Designing a minibinder against an Actinomycetes hydroxylase domain protein

The target is the aspartyl/asparaginyl/proline hydroxylase domain-containing protein from Actinomycetes bacterium.

Target sequence: MLRFFHAHESPDAWHANPGWQFFGPALLPSMHSIVQSYAMAEPEFPKAMFARLMPSAGITRHTDSAASNLLVHKIHVPVATTPDVQFEVAGEYFHLEVGHAYEVNNVVPHSALNPSNTPRVHFIFEVYDAALVREA

Starting binder sequence: MSDEARQIDEDAEELIEQAKESIRRNPGSGKAVDPKGGIIIIPFSDPEKALEVLRDILEVLREYLRAL

Predicted starting complex, target first:
Amino acid sequence: MLRFFHAHESPDAWHANPGWQFFGPALLPSMHSIVQSYAMAEPEFPKAMFARLMPSAGITRHTDSAASNLLVHKIHVPVATTPDVQFEVAGEYFHLEVGHAYEVNNVVPHSALNPSNTPRVHFIFEVYDAALVREA
Amino acid sequence: MSDEARQIDEDAEELIEQAKESIRRNPGSGKAVDPKGGIIIIPFSDPEKALEVLRDILEVLREYLRAL
Repeated sequence: MLRFFHAHESPDAWHANPGWQFFGPALLPSMHSIVQSYAMAEPEFPKAMFARLMPSAGITRHTDSAASNLLVHKIHVPVATTPDVQFEVAGEYFHLEVGHAYEVNNVVPHSALNPSNTPRVHFIFEVYDAALVREA
Repeated sequence: MSDEARQIDEDAEELIEQAKESIRRNPGSGKAVDPKGGIIIIPFSDPEKALEVLRDILEVLREYLRAL
């Protein structure tokens, strides 16, 4: 499993590791391109990972914490998925398609389910504008 | 079960074709509609940029898996 940085574990996610120095530079241009429309003055990426959800596995409903203090945006880029993979946010169900990038509201309850026989992989990262954090 | 770099290579062109069809149905260049504020589609400047980004991300994943 590939993890980049912000090395706190999740049962269903990879966290950043020493591999960042080798793979991170290749991913930075992509992350900047994805969030270009946000027009941030100083975009920073405190977290990036490949998250694999195994066949028949799910992530139970939860909310993400602490990151809201930095106004981070949580971004999902589907890399491998099938149409029956579901992402649930606040009681509504979505299928996140390859070819798009999504911001997910991680401060409301959300869950995921992969009922297929193939792994689902998302590239997941966080971004915030450091200029806004410094300006009080 | 076996998630080898070969599996990613074999699937890569199909994933790109899926991405092309998804972009054709919803180009993402219009206003993204978030029905309840839960998920927002992030617009790319054009469809070719979205494909380029997907290819670059897939290549990083493939390189990592080959190094195992």

All structures and binding outcomes here are computed predictions, not measurements.

Problem: Does a binder carrying G38A and I40R bind less well than the starting design?

Solution: No, it is predicted to bind better and becomes the reference, the design that subsequent candidates build on. Loop position 38 and strand position 40 keep their backbone hydrogen bonds to target N105 and E103. Alanine adds packing against target V108, and binder V33 and D34 gain contact with target F94. Neither substitution can be credited alone.

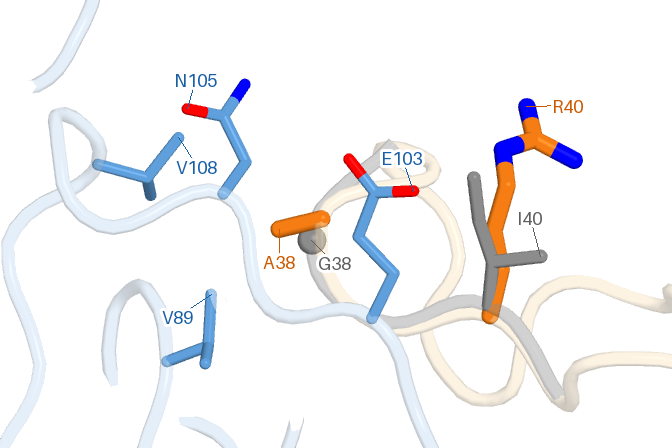
G38A and I40R near target E103, N105 and V108, with old side chains gray, new ones orange and target residues blue. The close-ups each come from a single predicted structure, whose polar contacts are dashed; the discussion ignores those that don't recur across predictions.

Problem: Do I41Q and A50L reduce the binder's hold?

Solution: Yes, the predicted hold is reduced, so the reference stays. On the strand, glutamine still lies against target H100 and Y102 and adds a hydrogen bond to H100. Position 50, in the second helix, only grazes target G99 either way. Binder V33 and D34 lose their aromatic contacts, which may outweigh the new bond.

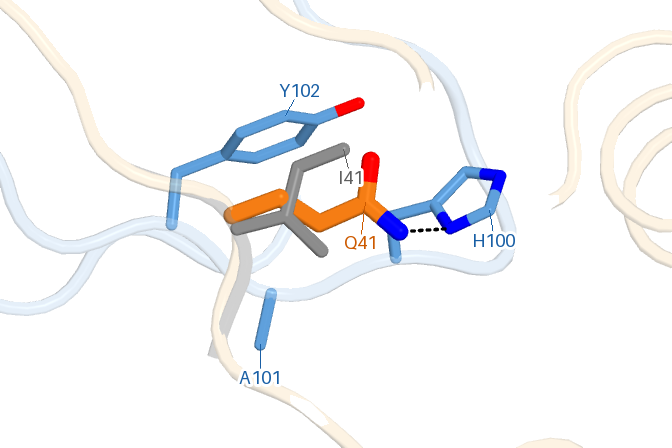
I41Q beside target H100, A101 and Y102.

Problem: If we swap in S22L and R40E, does the binder hold on any differently?

Solution: Yes, it loses much of its predicted hold and is set aside. The candidate cannot be placed reliably, so its contacts are unknown. In the reference's first helix, S22 hydrogen-bonds to target E97 and the V98 backbone. Leucine's side chain cannot do this, although the charge reversal at binder position 40 may also matter.

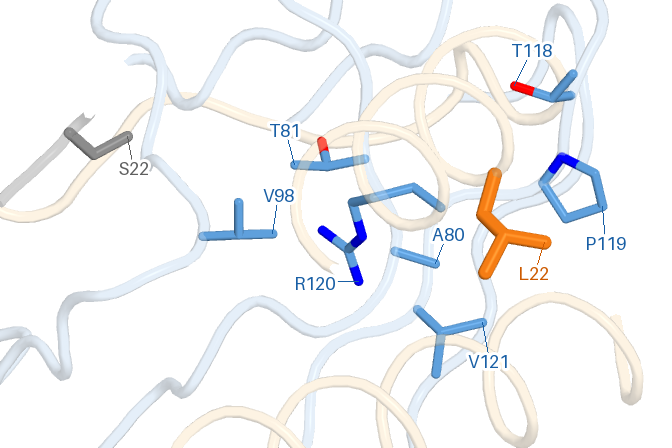
S22L, laid onto the earlier design's pose, with target A80, T81, V98 and P119.

Problem: If the binder carries A38N, R40I and E63R, does binding get stronger?

Solution: Yes, predicted binding strengthens, and this becomes the reference. Asparagine keeps the backbone bond to target N105, adds another hydrogen bond to it and packs against target V89. The restored isoleucine keeps its backbone pairing with target E103, while position 63, in the second helix, hardly meets target F23 before or after. The asparagine is a plausible contributor, but is not tested alone.

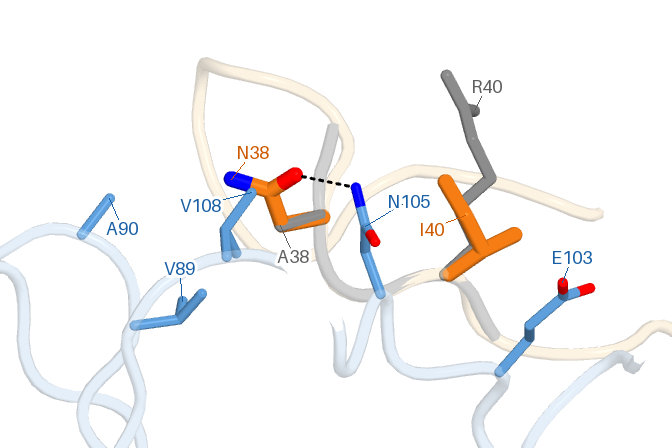
A38N and R40I with target V89, E103, N105 and V108.

Problem: What is the expected binding outcome of Y64L?

Solution: Probably unchanged binding, so tyrosine stays. Near the end of the second helix, its ring rests on target A16, P18 and F23. Leucine keeps F23 and reaches target L2 and F50 instead, apparently an even exchange of nonpolar contacts.

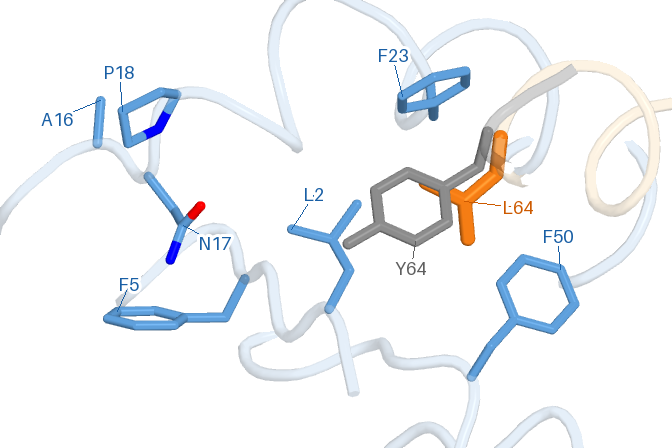
Y64L among target L2, A16, P18, F23 and F50.

Problem: Does the E4Q candidate bind less well than the reference?

Solution: No, it is predicted to bind about as well, and is not adopted. In the first helix, E4 forms a salt bridge with target R52. Glutamine hydrogen-bonds to that arginine and touches target P119, suggesting that the negative charge is dispensable.

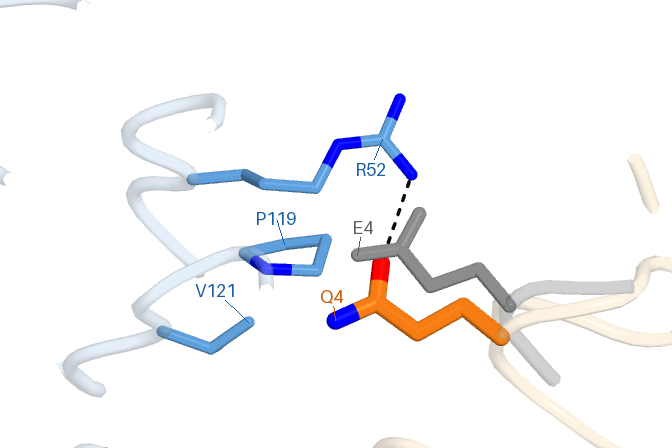
E4Q near target R52 and P119.

Problem: Do R25Y and F44W loosen the binder's grip?

Solution: Yes, the modelled grip loosens, and neither is kept. Tyrosine in the first helix gives up the salt bridge to target E97 and finds no lasting partner. In the loop, tryptophan retains phenylalanine's contact with target I34 and adds S33. The missing bridge is a likely cost, though the larger ring may contribute.

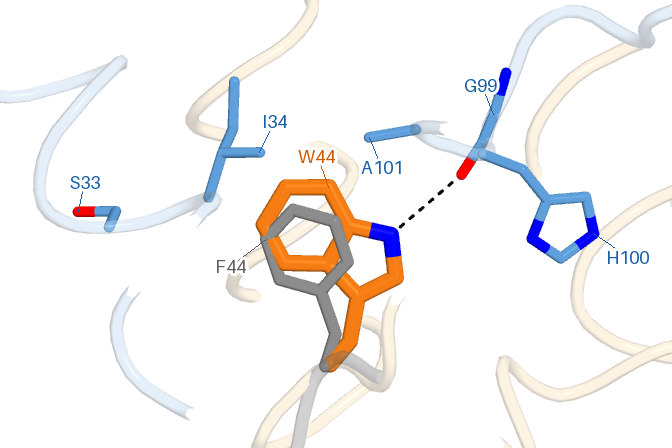
F44W beside target S33 and I34.

Problem: If we introduce N38K, V53S and L58M, does the hold change?

Solution: Yes, the predicted hold falls sharply, and the reference stands. Lysine loses asparagine's extra hydrogen bond to target N105, but bonds to the target A90 backbone and forms a salt bridge with E92. In the second helix, serine and methionine barely reach target I34 and V79, where valine and leucine pack in the reference. New polar contacts seem unable to repay these losses.

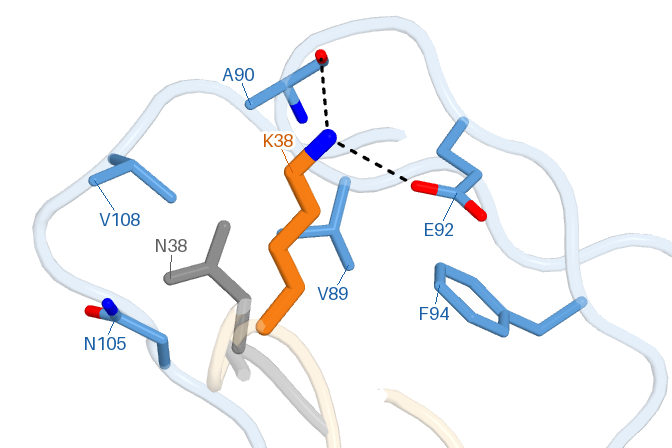
N38K with target A90, E92, F94 and N105.

Problem: With E4K and V33I, does binding get stronger?

Solution: No, computed binding stays about the same, and neither is carried forward. Lysine replaces the salt bridge to target R52 with a nearby like charge, again suggesting that this pairing matters little. In the loop, isoleucine covers target F94 and Y102 just as valine does.

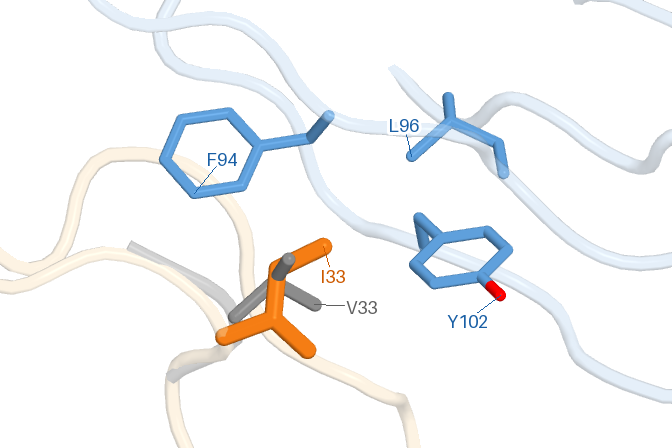
V33I near target F94, L96 and Y102.

Problem: What outcome should we expect from P35K and Y64W?

Solution: Binding is predicted to be about unchanged, so the reference remains. Lysine keeps the loop proline's contact with target E92 and adds a backbone hydrogen bond to it. Tryptophan keeps target F23 but leaves A16 and P18, and binder V33 loses target Y102. These changes may be minor or may cancel.

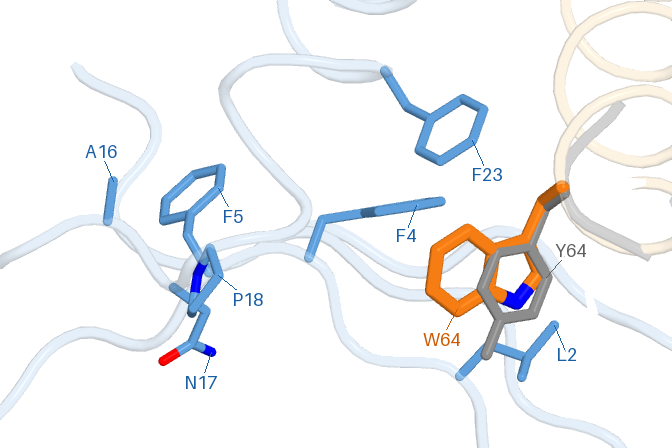
Y64W with target A16, P18 and F23.

Problem: Does the candidate with S22K and L61S bind less well than the reference?

Solution: Yes, far less well in the prediction, and it is dropped. Lysine makes a salt bridge with target E97, but serine's hydrogen bonds to target E97, V98 and H100 vanish, as does the bridge from binder R25. In the second helix, S61 still touches target F50 but offers less nonpolar surface than leucine. Either substitution could be costly.

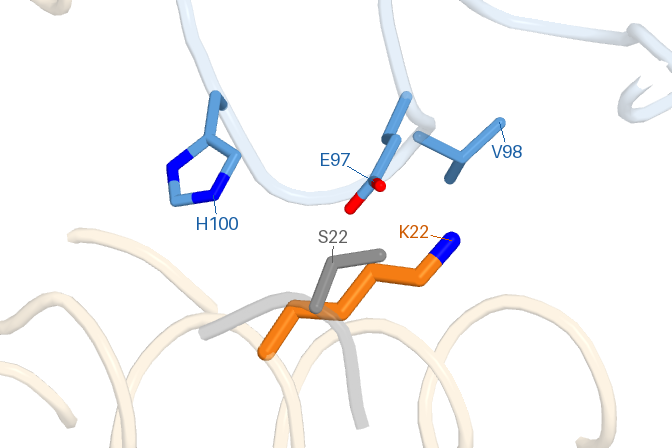
S22K beside target E97, V98 and H100.

Problem: Do I39V, F44W and L61I reduce the binder's hold?

Solution: Yes, the computed hold is reduced, so none is kept. On the strand, the shorter valine loses target F87 and L96 while gaining V104. Tryptophan stays on target I34, and isoleucine adds target V121 to F50. Shallower strand packing may be responsible, but F44W now appears in two weakened candidates and is also suspect.

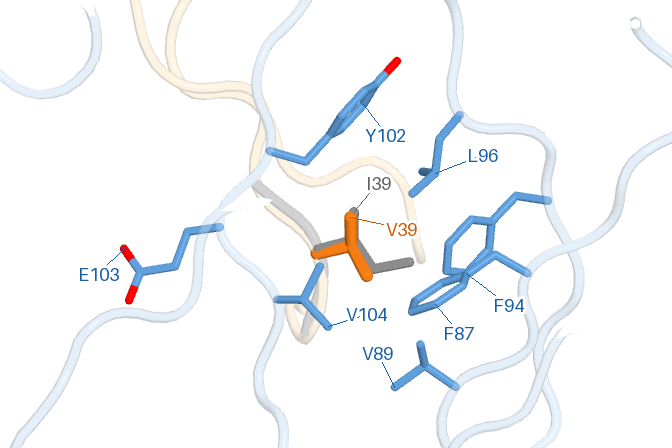
I39V among target F87, V89, F94, L96 and Y102.

Problem: If we swap in L54F, does the binder hold on any differently?

Solution: Yes, it is predicted to hold on far better, and this candidate becomes the reference. In the second helix, leucine meets target V79, whereas phenylalanine spans V79 and V98. Binder L15 gains target A80, binder L61 gains target V79, and binder I57 trades target V79 for V77. This lone substitution earns the credit, probably because its ring fills a hydrophobic space more completely.

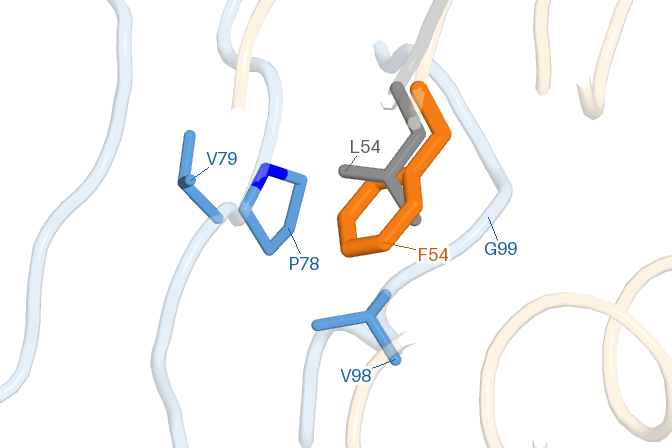
L54F with target P78, V79, V98 and G99.

Problem: If the binder carries I40A and L61E, does binding strengthen?

Solution: No, predicted binding weakens, and both are discarded. Alanine preserves the backbone bond to target E103, and glutamate touches target F50, V79 and V121 as leucine does. Those contacts do not explain the decline, but burying a charge among nonpolar residues is usually costly, and alanine favors strands less than isoleucine does.

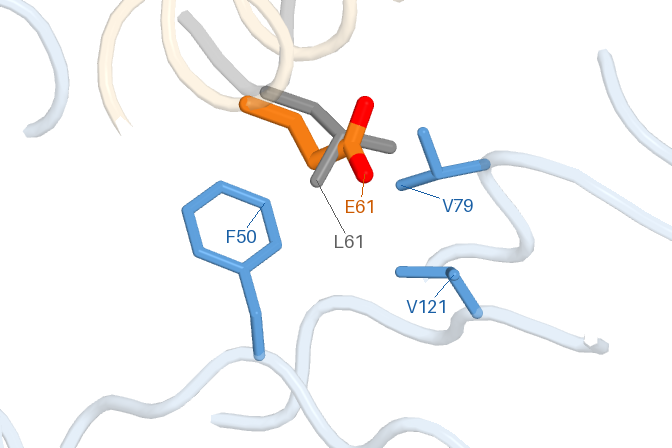
L61E near target F50, V79 and V121.

Problem: What is the expected outcome of L15W, L61M and Y64I?

Solution: Diminished binding is expected, so the reference stays. Tryptophan in the first helix keeps leucine's contact with target A80, methionine keeps target F50, V79 and V121, and isoleucine adds target F50 to F23. The contacts offer no clear explanation.

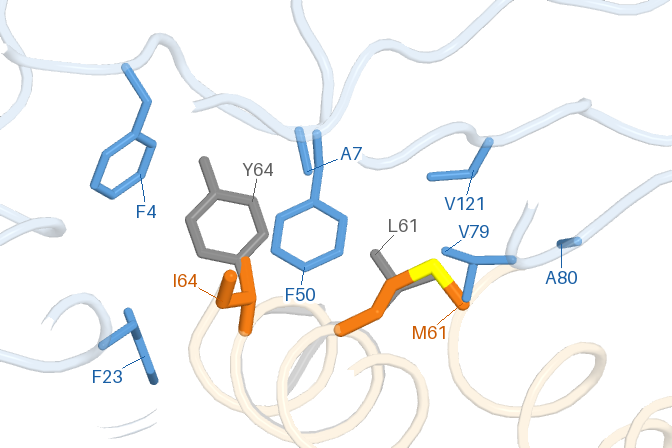
Y64I and L61M with target F23, F50, V79 and V121.

Problem: Does the candidate with E4W, A19P and K49L bind less well than the reference?

Solution: Yes, it is predicted to bind far less well and is set aside. None of the new residues keeps a stable contact: position 4 leaves target R52, position 19 leaves target V98, and position 49, in the second helix, loses its faint touch on target S33. Binder S22 also parts from target E97 and V98. Proline may distort the first helix, since it lacks the backbone hydrogen that helical bonding needs.

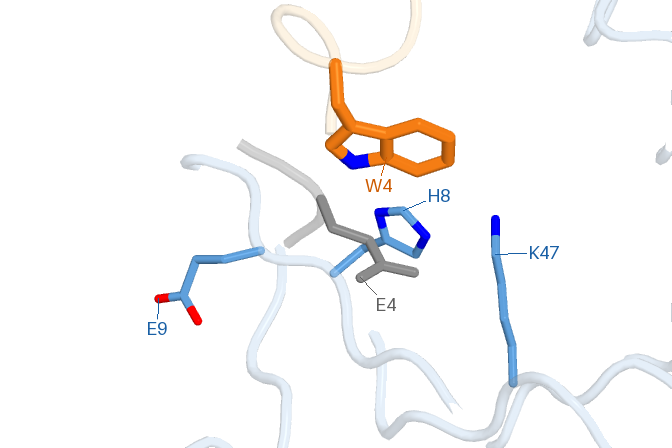
E4W, with the old binder laid onto the new pose, and target H8, E9 and K47.

Problem: Does V33L reduce the binder's hold?

Solution: No, the predicted hold is essentially unaffected, and valine stays. Leucine lies against the same target rings, F94 and Y102, so this loop site appears to accept several branched nonpolar side chains.

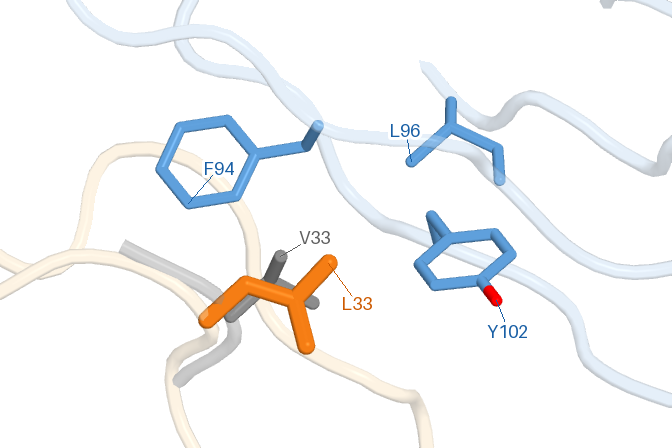
V33L beside target F94, L96 and Y102.

The best design overall is the L54F candidate, predicted to bind far better than the start. It carries G38N, L54F and E63R, with position 40 back at isoleucine.

Final binder sequence: MSDEARQIDEDAEELIEQAKESIRRNPGSGKAVDPKGNIIIIPFSDPEKALEVFRDILEVLRRYLRAL

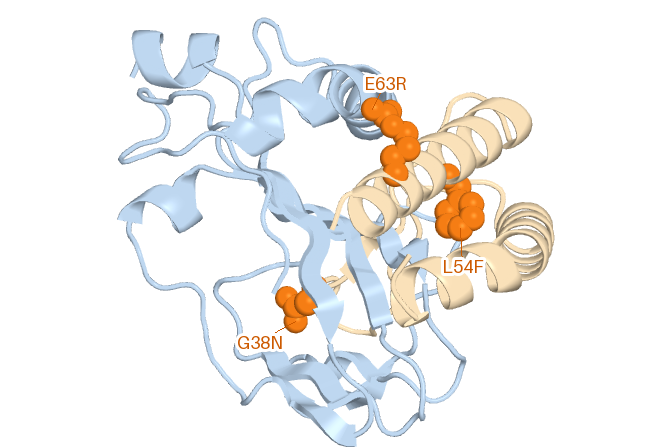
The whole final complex, with the target pale blue, the binder pale orange and side chains that differ from the start as orange spheres.

Against this target, the predictions favor a hydrophobic face on the binder's second helix. The clearest preference is phenylalanine at 54, against target V79 and V98. Around it, binder V53, I57, L58, V60 and L61 cover a largely nonpolar surface including target F23, I34, F50 and V79. Every candidate replacing L61 fares worse, though always with other substitutions present.

They also favor backbone pairing from binder positions 38, 40 and 42 to target N105, E103 and A101, with asparagine at 38 and isoleucines at 39 and 41. On the binder's first helix, the favored arrangement is a small A19, a small hydrogen-bonding S22 and a positive R25, facing target E97 and V98. Binder positions 4, 33 and 64 appear more tolerant.

Judging from combined substitutions, the predictions argue against long side chains at binder position 22, proline within the first helix, tryptophan at 44, and polar or charged residues on the second helix's hydrophobic face. They favor preserving existing packing and hydrogen bonds over trading them for a new salt bridge.